# Side-chain replacements in a minibinder against DNA-deoxyinosine glycosylase

The site on this DNA-deoxyinosine glycosylase from Mycoplasmatota poses a mixed chemical problem. Aromatic and aliphatic side chains lie among charged helical residues and beside a strand with accessible backbone groups, so a binder must cover nonpolar surface without leaving polar groups unpaired. Every structure and binding effect described here comes from computation, and none is measured.

Target sequence: MLERIIHPFEPIYNKNSKILFVGSIASVKSRELGFPYASPQNRFWKILEIIFNEKINNHKTFLLKHNIALWDSIKSCDILGSSDNSIKNIKVNEIWKITSKSNIKVVFTNGRKAFDVYQKYIYPKTKIKAFYLPSTSPANASKKIEDLVEDYKIILDFL

Starting binder sequence: DRQRRFARRARVALQTAGLDSPAVRRAVERMGRGRDTDEDFERIAEALRDPEKRELAEQSMAPHDPLDELKDRLMALAARARR

Predicted starting complex, target first:
């Protein structure tokens, strides 16, 4: 049975943002806890702490301090079960509206689904090139945190 | 340093194009440390022969990105290895 999912989070950005992280859609745990990548098993925030050698006390303040924007690609979709492969009827967040109000020059997608959605539905409107980065979700068991940190360090070249 | 940053960009571009097998990842990592072999470069060059995947990687990068430089280095090494 298909379930309708609606993305609950506002984008985190300001006019000084230089890069944008784009995920696909907030997990159940993130929606329950009320902020992006909130599951303790998701490595996104720990990766950033390692890269910047800095503890994160408030995720929004941290992102904006470092000129990092954050949002997801999918505004709403229908999901059959819990698999990303079952995502249908995608409506995307209007990422071009925040990139037009900021200095964002590059996008980094968190996972392959986010990249595919970005390239198909969002890139034609933003014209901002995206790099794929491996998913920080614990479901991506093939990547250890050290591997993720080495790939995610690419963001330092753009800040 | 510059070599490590170039290798990271190449790795991310190859992953963007879906060319991120463990062998390719190791080859690029060895390149970033200056420890690559001729076989490492041949693996990367072979991965870039697929024009659709190469185009996708290039769409993800600026015109002066390391991907073009990596291709040039790999083709030169492959030419030397054939002799």
């Amino acid at each position: 049975m298909l379930e309708r999912i609606i993305h609950p989070f506002e984008p985190i950005y300001n006019k000084n943002s230089k890069i944008l992280f784009v995920g696909s859609i907030a997990s159940v745990k993130s929606r329950e806890l009320g902020f992006p990548y909130a599951s303790p098993q998701n490595r996104f925030w720990k990766i950033l702490e390692i890269i910047f050698n800095e503890k994160i006390n408030n995720h929004k303040t941290f992102l904006l301090k470092h000129n990092i924007a954050l949002w997801d690609s999918i505004k709403s979709c229908d999901i059959l079960g819990s698999s990303d492969n079952s995502i249908k009827n995608i409506k995307v967040n209007e990422i071009w509206k925040i990139t037009s109000k900021s200095n964002i020059k590059v996008v980094f997608t968190n996972g392959r689904k986010a990249f595919d959605v970005y390239q198909k539905y969002i890139y034609p409107k933003t014209k901002i090139k995206a790099f794929y980065l491996p998913s920080t979700s614990p479901a991506n068991a093939s990547k250890k945190i050290e591997d993720l940190v080495e790939d995610y360090k690419i963001i330092l070249d753009f800040l | 340093d510059r070599q490590r940053r170039f290798a990271r960009r190449a790795r991310v571009a190859l992953q963007t194009a879906g060319l991120d097998s463990p062998a390719v990842r190791r080859a690029v990592e060895r390149m970033g440390r200056g420890r690559d072999t001729d076989e490492d470069f041949e693996r990367i060059a072979e991965a870039l022969r697929d024009p659709e995947k190469r185009e996708l990687a290039e769409q993800s990068m600026a015109p002066h990105d390391p991907l073009d430089e990596l291709k040039d280095r790999l083709m030169a090494l492959a030419a030397r290895a054939r002799r």

The binder has 83 residues, and all residues numbered above 100 belong to the target. It initially meets the site mainly through helix 1, with some contact from helix 4. Each candidate is compared with the reference, meaning the best design so far.

## 1. Q15M and A57L

Binder Gln15, in helix 1, lies against target Tyr132 and hydrogen-bonds to Asp151 and, through its backbone, Arg112. Ala57, in helix 4, has no lasting contact. The candidate is predicted to bind better and becomes the reference.

Met15 keeps the Arg112 bond and rests on Tyr132, Pro134 and Asp151. Broader packing may outweigh the lost hydrogen bond, although Leu57 could also contribute.

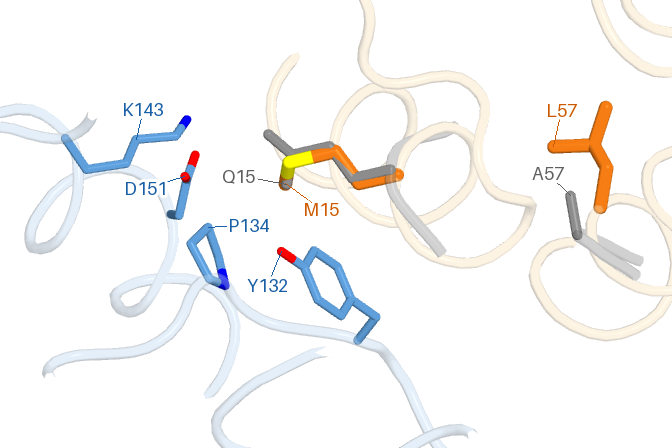
Q15M and A57L with target Tyr132, Pro134 and Asp151, showing old side chains in gray, new ones in orange and target residues in blue. These views use one predicted model apiece and draw its polar contacts as dashes; the description keeps to bonds found in a majority of the models.

## 2. R25V and A62E

In binder helix 2, Arg25 pairs with target Asp151 but sits near the similarly charged Lys143, while binder Ala62 grazes Lys129. The replacements are computed to be roughly neutral, so the reference stands.

Val25 has no persistent contact, and Glu62 forms a salt bridge with Lys129. The electrostatic gains and losses may cancel.

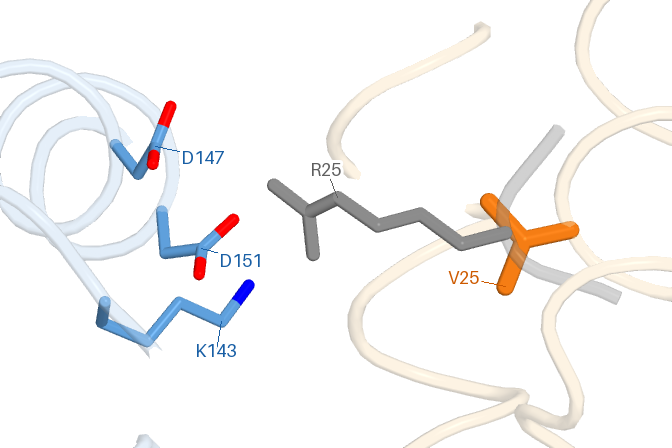
R25V with target Lys143, Asp147 and Asp151.

## 3. M15K and T16H

Binder Met15 covers target Tyr132, Pro134 and Asp151. Its neighbor Thr16 touches Phe115 and Phe131 and hydrogen-bonds to the Tyr132 backbone. This candidate is expected to be a much weaker binder and is dropped.

No reliable binding geometry emerges. A charge on nonpolar surface and a bulky ring beside the strand are both plausible causes.

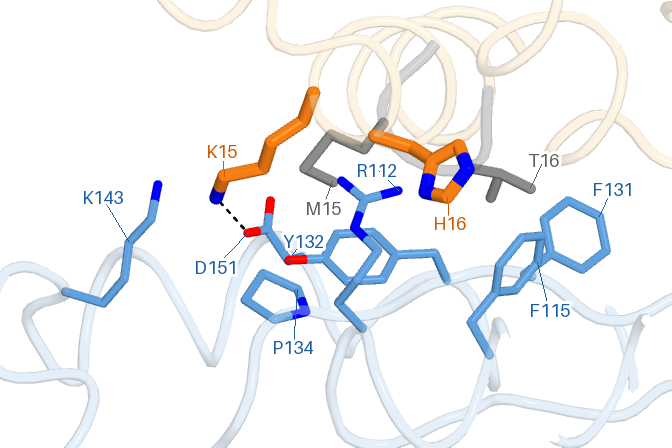
M15K and T16H with target Phe115, Phe131, Tyr132 and Pro134.

## 4. A10V and H64F

Neither Ala10, in binder helix 1, nor His64, in the loop after helix 4, touches the target consistently. Replacing them is predicted to stabilize the complex, and both changes carry forward.

Phe64 settles against target Phe131, Ile154 and Phe158, and binder Pro63 also reaches Phe131. Val10 stays outside the interface. Covering this hydrophobic patch is the likelier source of the gain, though H64F is not tested alone.

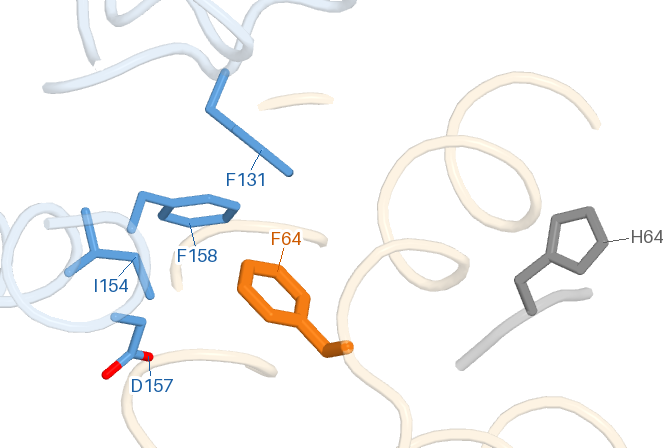
H64F with target Phe131, Ile154 and Phe158, the old binder superimposed on the new pose.

## 5. V12Y and Q59Y

Val12, in binder helix 1, sits against target Phe131 and Ile154, while Gln59, in helix 4, only brushes Lys129. The pair is computed to be strongly unfavorable and is not kept.

Tyr12 hydrogen-bonds to the backbone of Glu150 and Asp151, and Tyr59 gains partners including Gln119 and Tyr123. However, position 12 leaves Phe131, and binder Arg8 loses its Glu150 salt bridge and its packing. The large ring at 12 may displace helix 1.

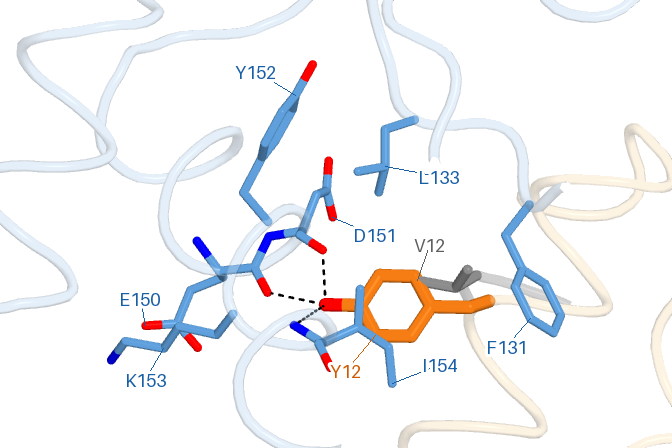
V12Y with target Phe131, Leu133, Glu150, Asp151 and Ile154.

## 6. R5D and R8A

In binder helix 1, Arg5 scarcely reaches target Asp157, whereas Arg8 pairs with Glu150 and lies along Lys153 and Ile154. The replacements are expected to hurt greatly, leaving the reference unchanged.

Asp5 has no stable partner, and Ala8 only skims Glu150. Losing both the charge and the long chain of Arg8 probably matters, and aspartate may be repelled by this acidic stretch.

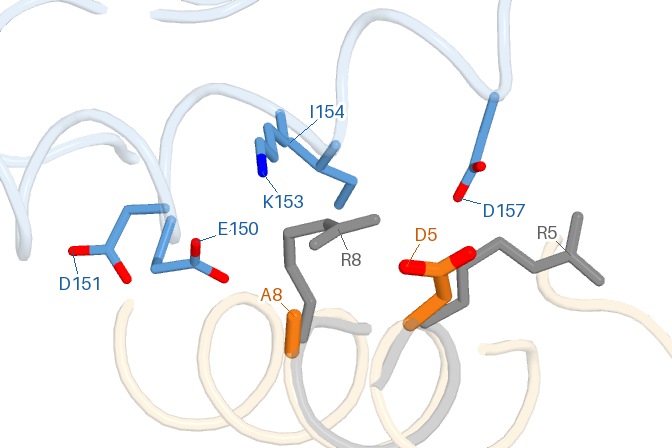
R8A and R5D with target Glu150, Lys153, Ile154 and Asp157.

## 7. T16K and Q59R

Binder Thr16 bonds to the target strand at Tyr132, beside Phe115 and Phe131, and Gln59 has only glancing contact with Lys129. The candidate is predicted to bind far worse and is set aside.

Its placement on the target is uncertain. Lysine may be too long for the threonine site, and Arg59 could repel Lys129.

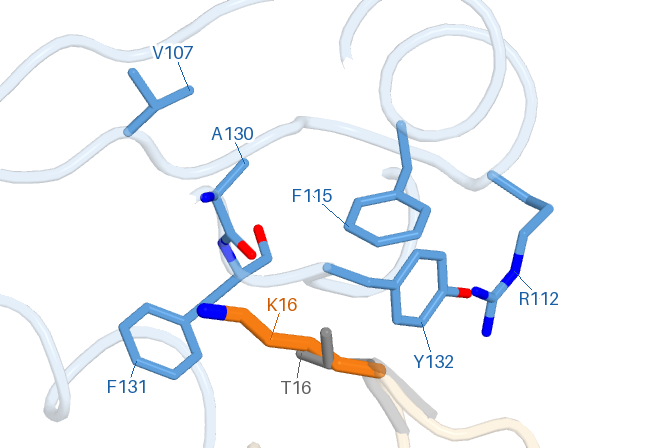
T16K overlaid on the earlier design's pose, with target Phe115, Phe131 and Tyr132.

## 8. R4K and T16F

Arg4, early in binder helix 1, lightly touches target Glu150, while Thr16 holds its place against Phe115, Phe131 and the Tyr132 backbone. These replacements are predicted to destabilize the complex severely and are discarded.

The complex cannot be modelled with confidence. Since R4K is conservative and peripheral, suspicion falls on Phe16, which adds bulk and lacks a hydroxyl.

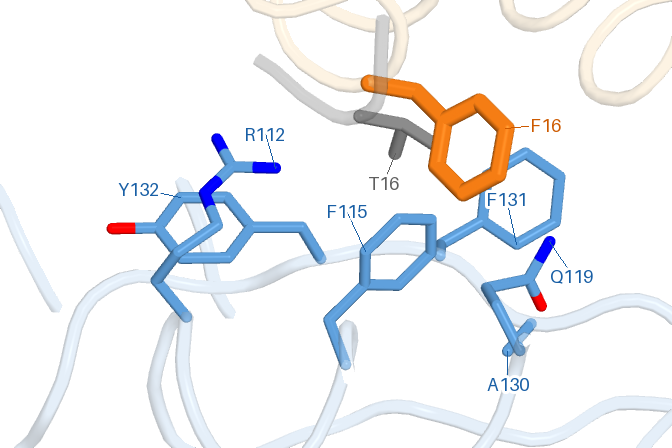
T16F overlaid on the earlier design's pose, with target Phe115, Gln119, Phe131 and Tyr132.

## 9. V12M and M15Y

Binder Val12 contacts target Phe131 and Ile154, and Met15 spans Tyr132, Pro134 and Asp151. A much weaker binder is expected from this pair, so the reference holds.

Met12 additionally reaches Phe108, but Tyr15 gives up Pro134 and Asp151, and binder Phe64 loses Ile154 and Phe158. Extra bulk on helix 1 may shift the binder enough to loosen the loop.

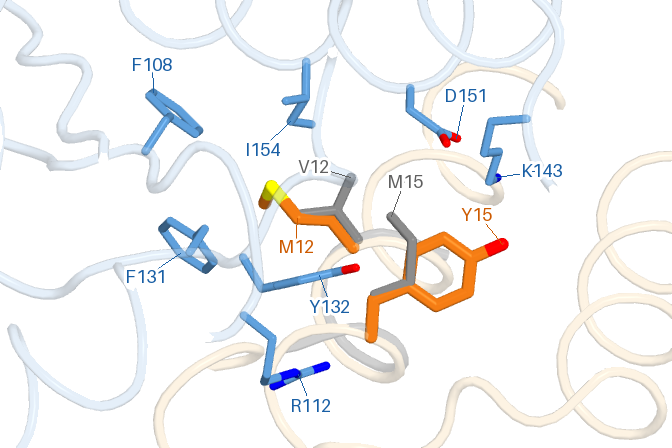
M15Y and V12M with target Phe108, Phe131, Tyr132 and Ile154.

## 10. F41R and D68S

Binder Phe41, in helix 3, and Asp68, in helix 5, make no sustained contact with the target. Their replacement is computed to be highly favorable, and the candidate becomes the reference.

Neither new residue engages the target. Binder Phe64 adds contact with Asp157 and Pro63 leaves Phe131, but these small shifts do not explain so large a gain. An effect on the binder's fold or overall charge is possible.

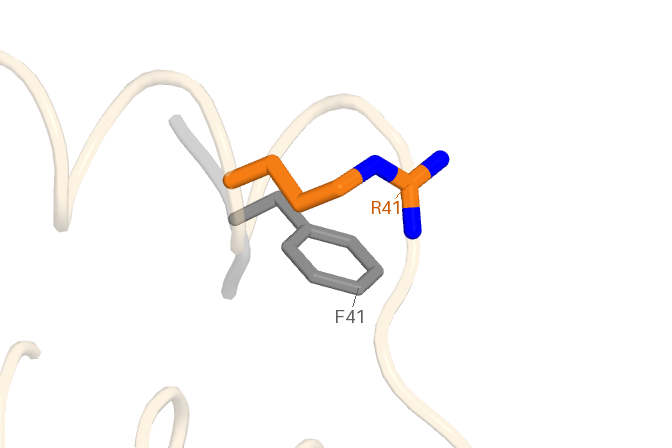
F41R, with no target residue near enough to draw.

## 11. V12S and S60V

Binder Val12 and Ser60, the latter in helix 4, both rest on target Phe131, and Val12 also meets Ile154. The exchange is expected to hurt substantially and is not adopted.

Ser12 retains only Ile154, Val60 disengages, and binder Arg8 loses its bonds to Glu150. Both positions thus release Phe131, and serine is probably too small and polar for position 12.

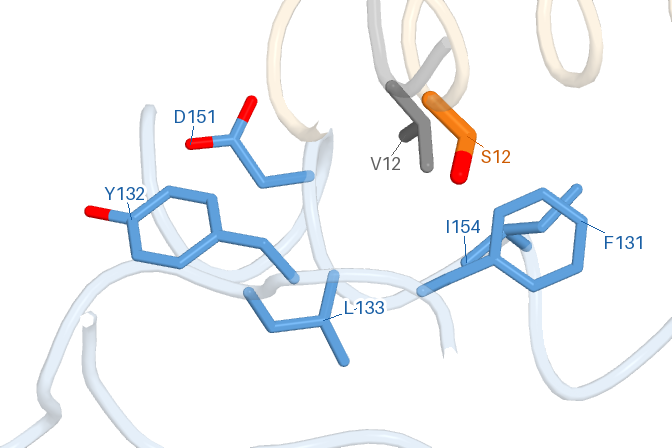
V12S with target Phe131, Leu133 and Ile154.

## 12. R8L and R9P

Binder Arg8 and Arg9 form salt bridges with target Glu150 and Asp157, respectively, and both lean on Ile154. With both replaced, the design is predicted to bind much worse, and the reference remains.

Leu8 and Pro9 still touch Ile154, but both salt bridges disappear. Packing alone seems insufficient here, and proline may also distort helix 1.

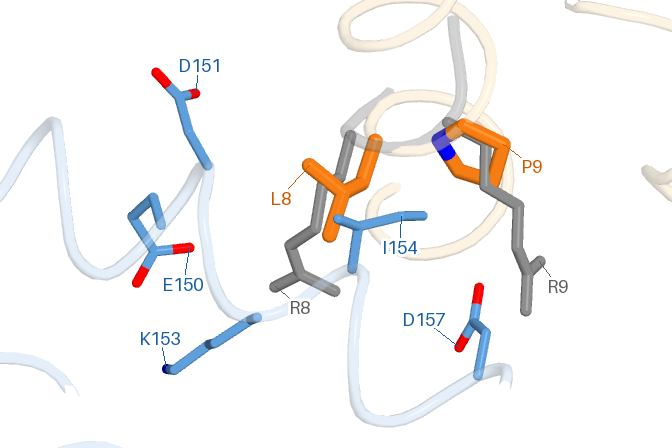
R8L and R9P with target Glu150, Lys153, Ile154 and Asp157.

## 13. R8M and V12K

Binder Arg8 engages both the side chain and backbone of target Glu150, while Val12 covers Phe131 and Ile154. The combination is computed to be very unfavorable and is rejected.

No dependable arrangement of the complex is found. Methionine cannot form the salt bridge, and Lys12 would presumably push a charge into the hydrophobic patch.

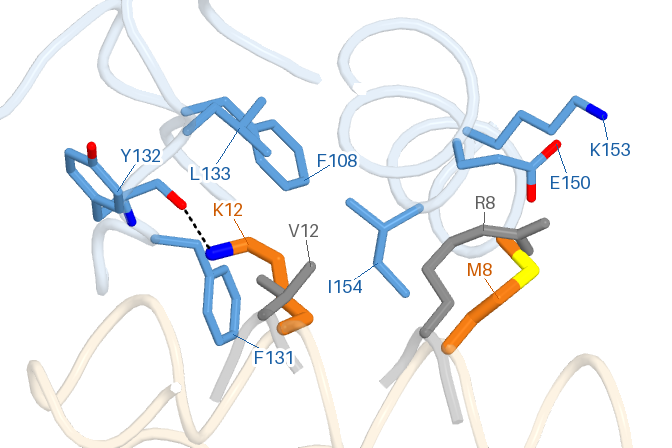
V12K and R8M with target Phe131, Glu150 and Ile154.

## 14. V12I and T16H

Binder Val12 and Thr16 share target Phe131, with Thr16 also bonded to the Tyr132 backbone. Together the replacements are predicted to destabilize the complex greatly, and neither is retained.

Ile12 meets Asp151 and Ile154, and His16 meets Phe115, Tyr132 and Arg112. Neither lies on Phe131, and the strand hydrogen bond is gone. This suggests a tight fit, although the cost of isoleucine alone is unknown.

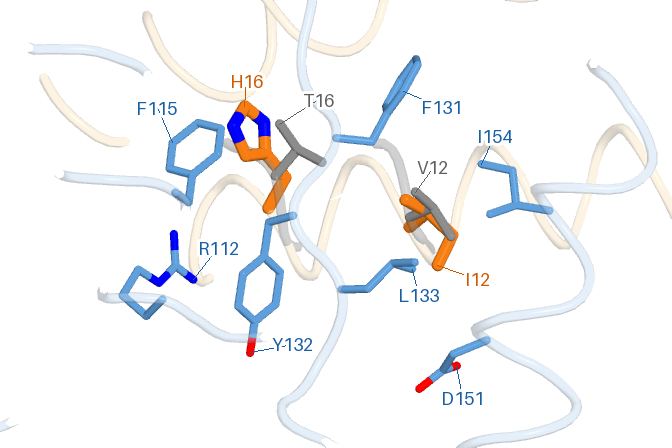
V12I and T16H with target Phe115, Phe131, Tyr132 and Ile154.

## 15. R11K and F64Y

Arg11, in binder helix 1, pairs with target Asp151, and Phe64 lies across Phe131, Ile154, Asp157 and Phe158. The candidate is expected to be a weaker binder and does not displace the reference.

Lys11 keeps the salt bridge but approaches the positive Lys143, while Tyr64 has no lasting contact. The added hydroxyl may be costly to bury in this patch.

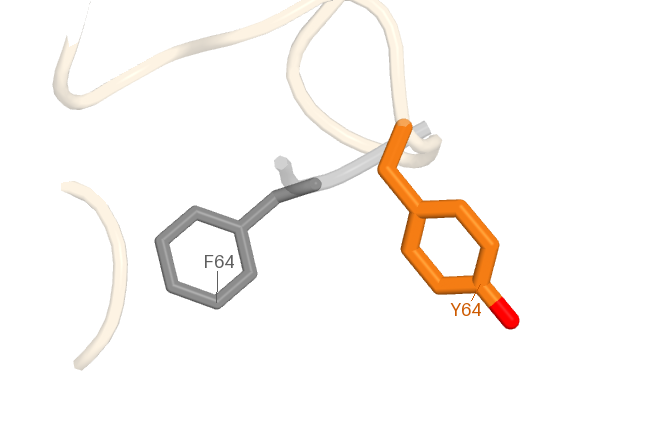
F64Y, with the old binder superimposed on the new pose and no target residue near enough to draw.

## Final design and requirements of the site

The best design is candidate 10, which carries A10V, Q15M, F41R, A57L, H64F and D68S and is predicted to bind far better than the start.

Final binder sequence: DRQRRFARRVRVALMTAGLDSPAVRRAVERMGRGRDTDEDRERIAEALRDPEKRELLEQSMAPFDPLSELKDRLMALAARARR

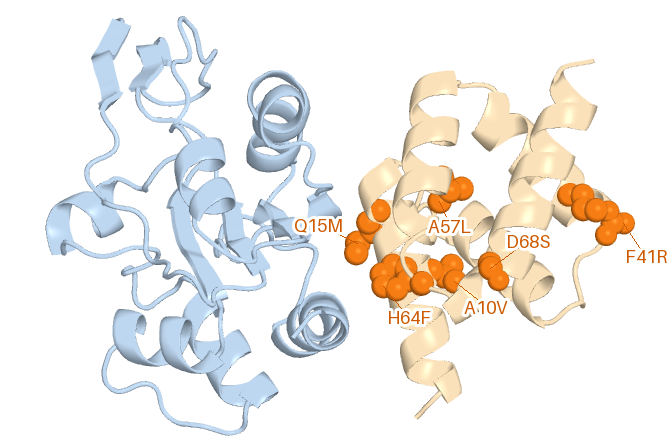
The final complex, with the target in pale blue, the binder in pale orange and side chains that differ from the start as orange spheres.

The predictions favor a closely fitted, largely nonpolar center. Compact binder Val12 sits on target Phe131 and Ile154, and small, hydroxyl-bearing Thr16 bonds to the Tyr132 backbone. Flexible Met15 covers Tyr132 and Pro134, while Phe64 extends the hydrophobic contact to Phe158. Binder Leu56 and Ser60 add packing against Phe115 and Phe131. Along the edge, the predictions favor long, positive side chains, with binder Arg8, Arg9 and Arg11 pairing with target Glu150, Asp157 and Asp151, respectively. Arg41 and Ser68 are favored together despite lying outside the interface.

Because replacements always come in pairs, these individual preferences remain inferences. Within that limit, the predictions argue against larger or polar residues at binder position 12, bulkier ones at 16, loss of the helix 1 salt bridges and a hydroxyl on the ring at 64.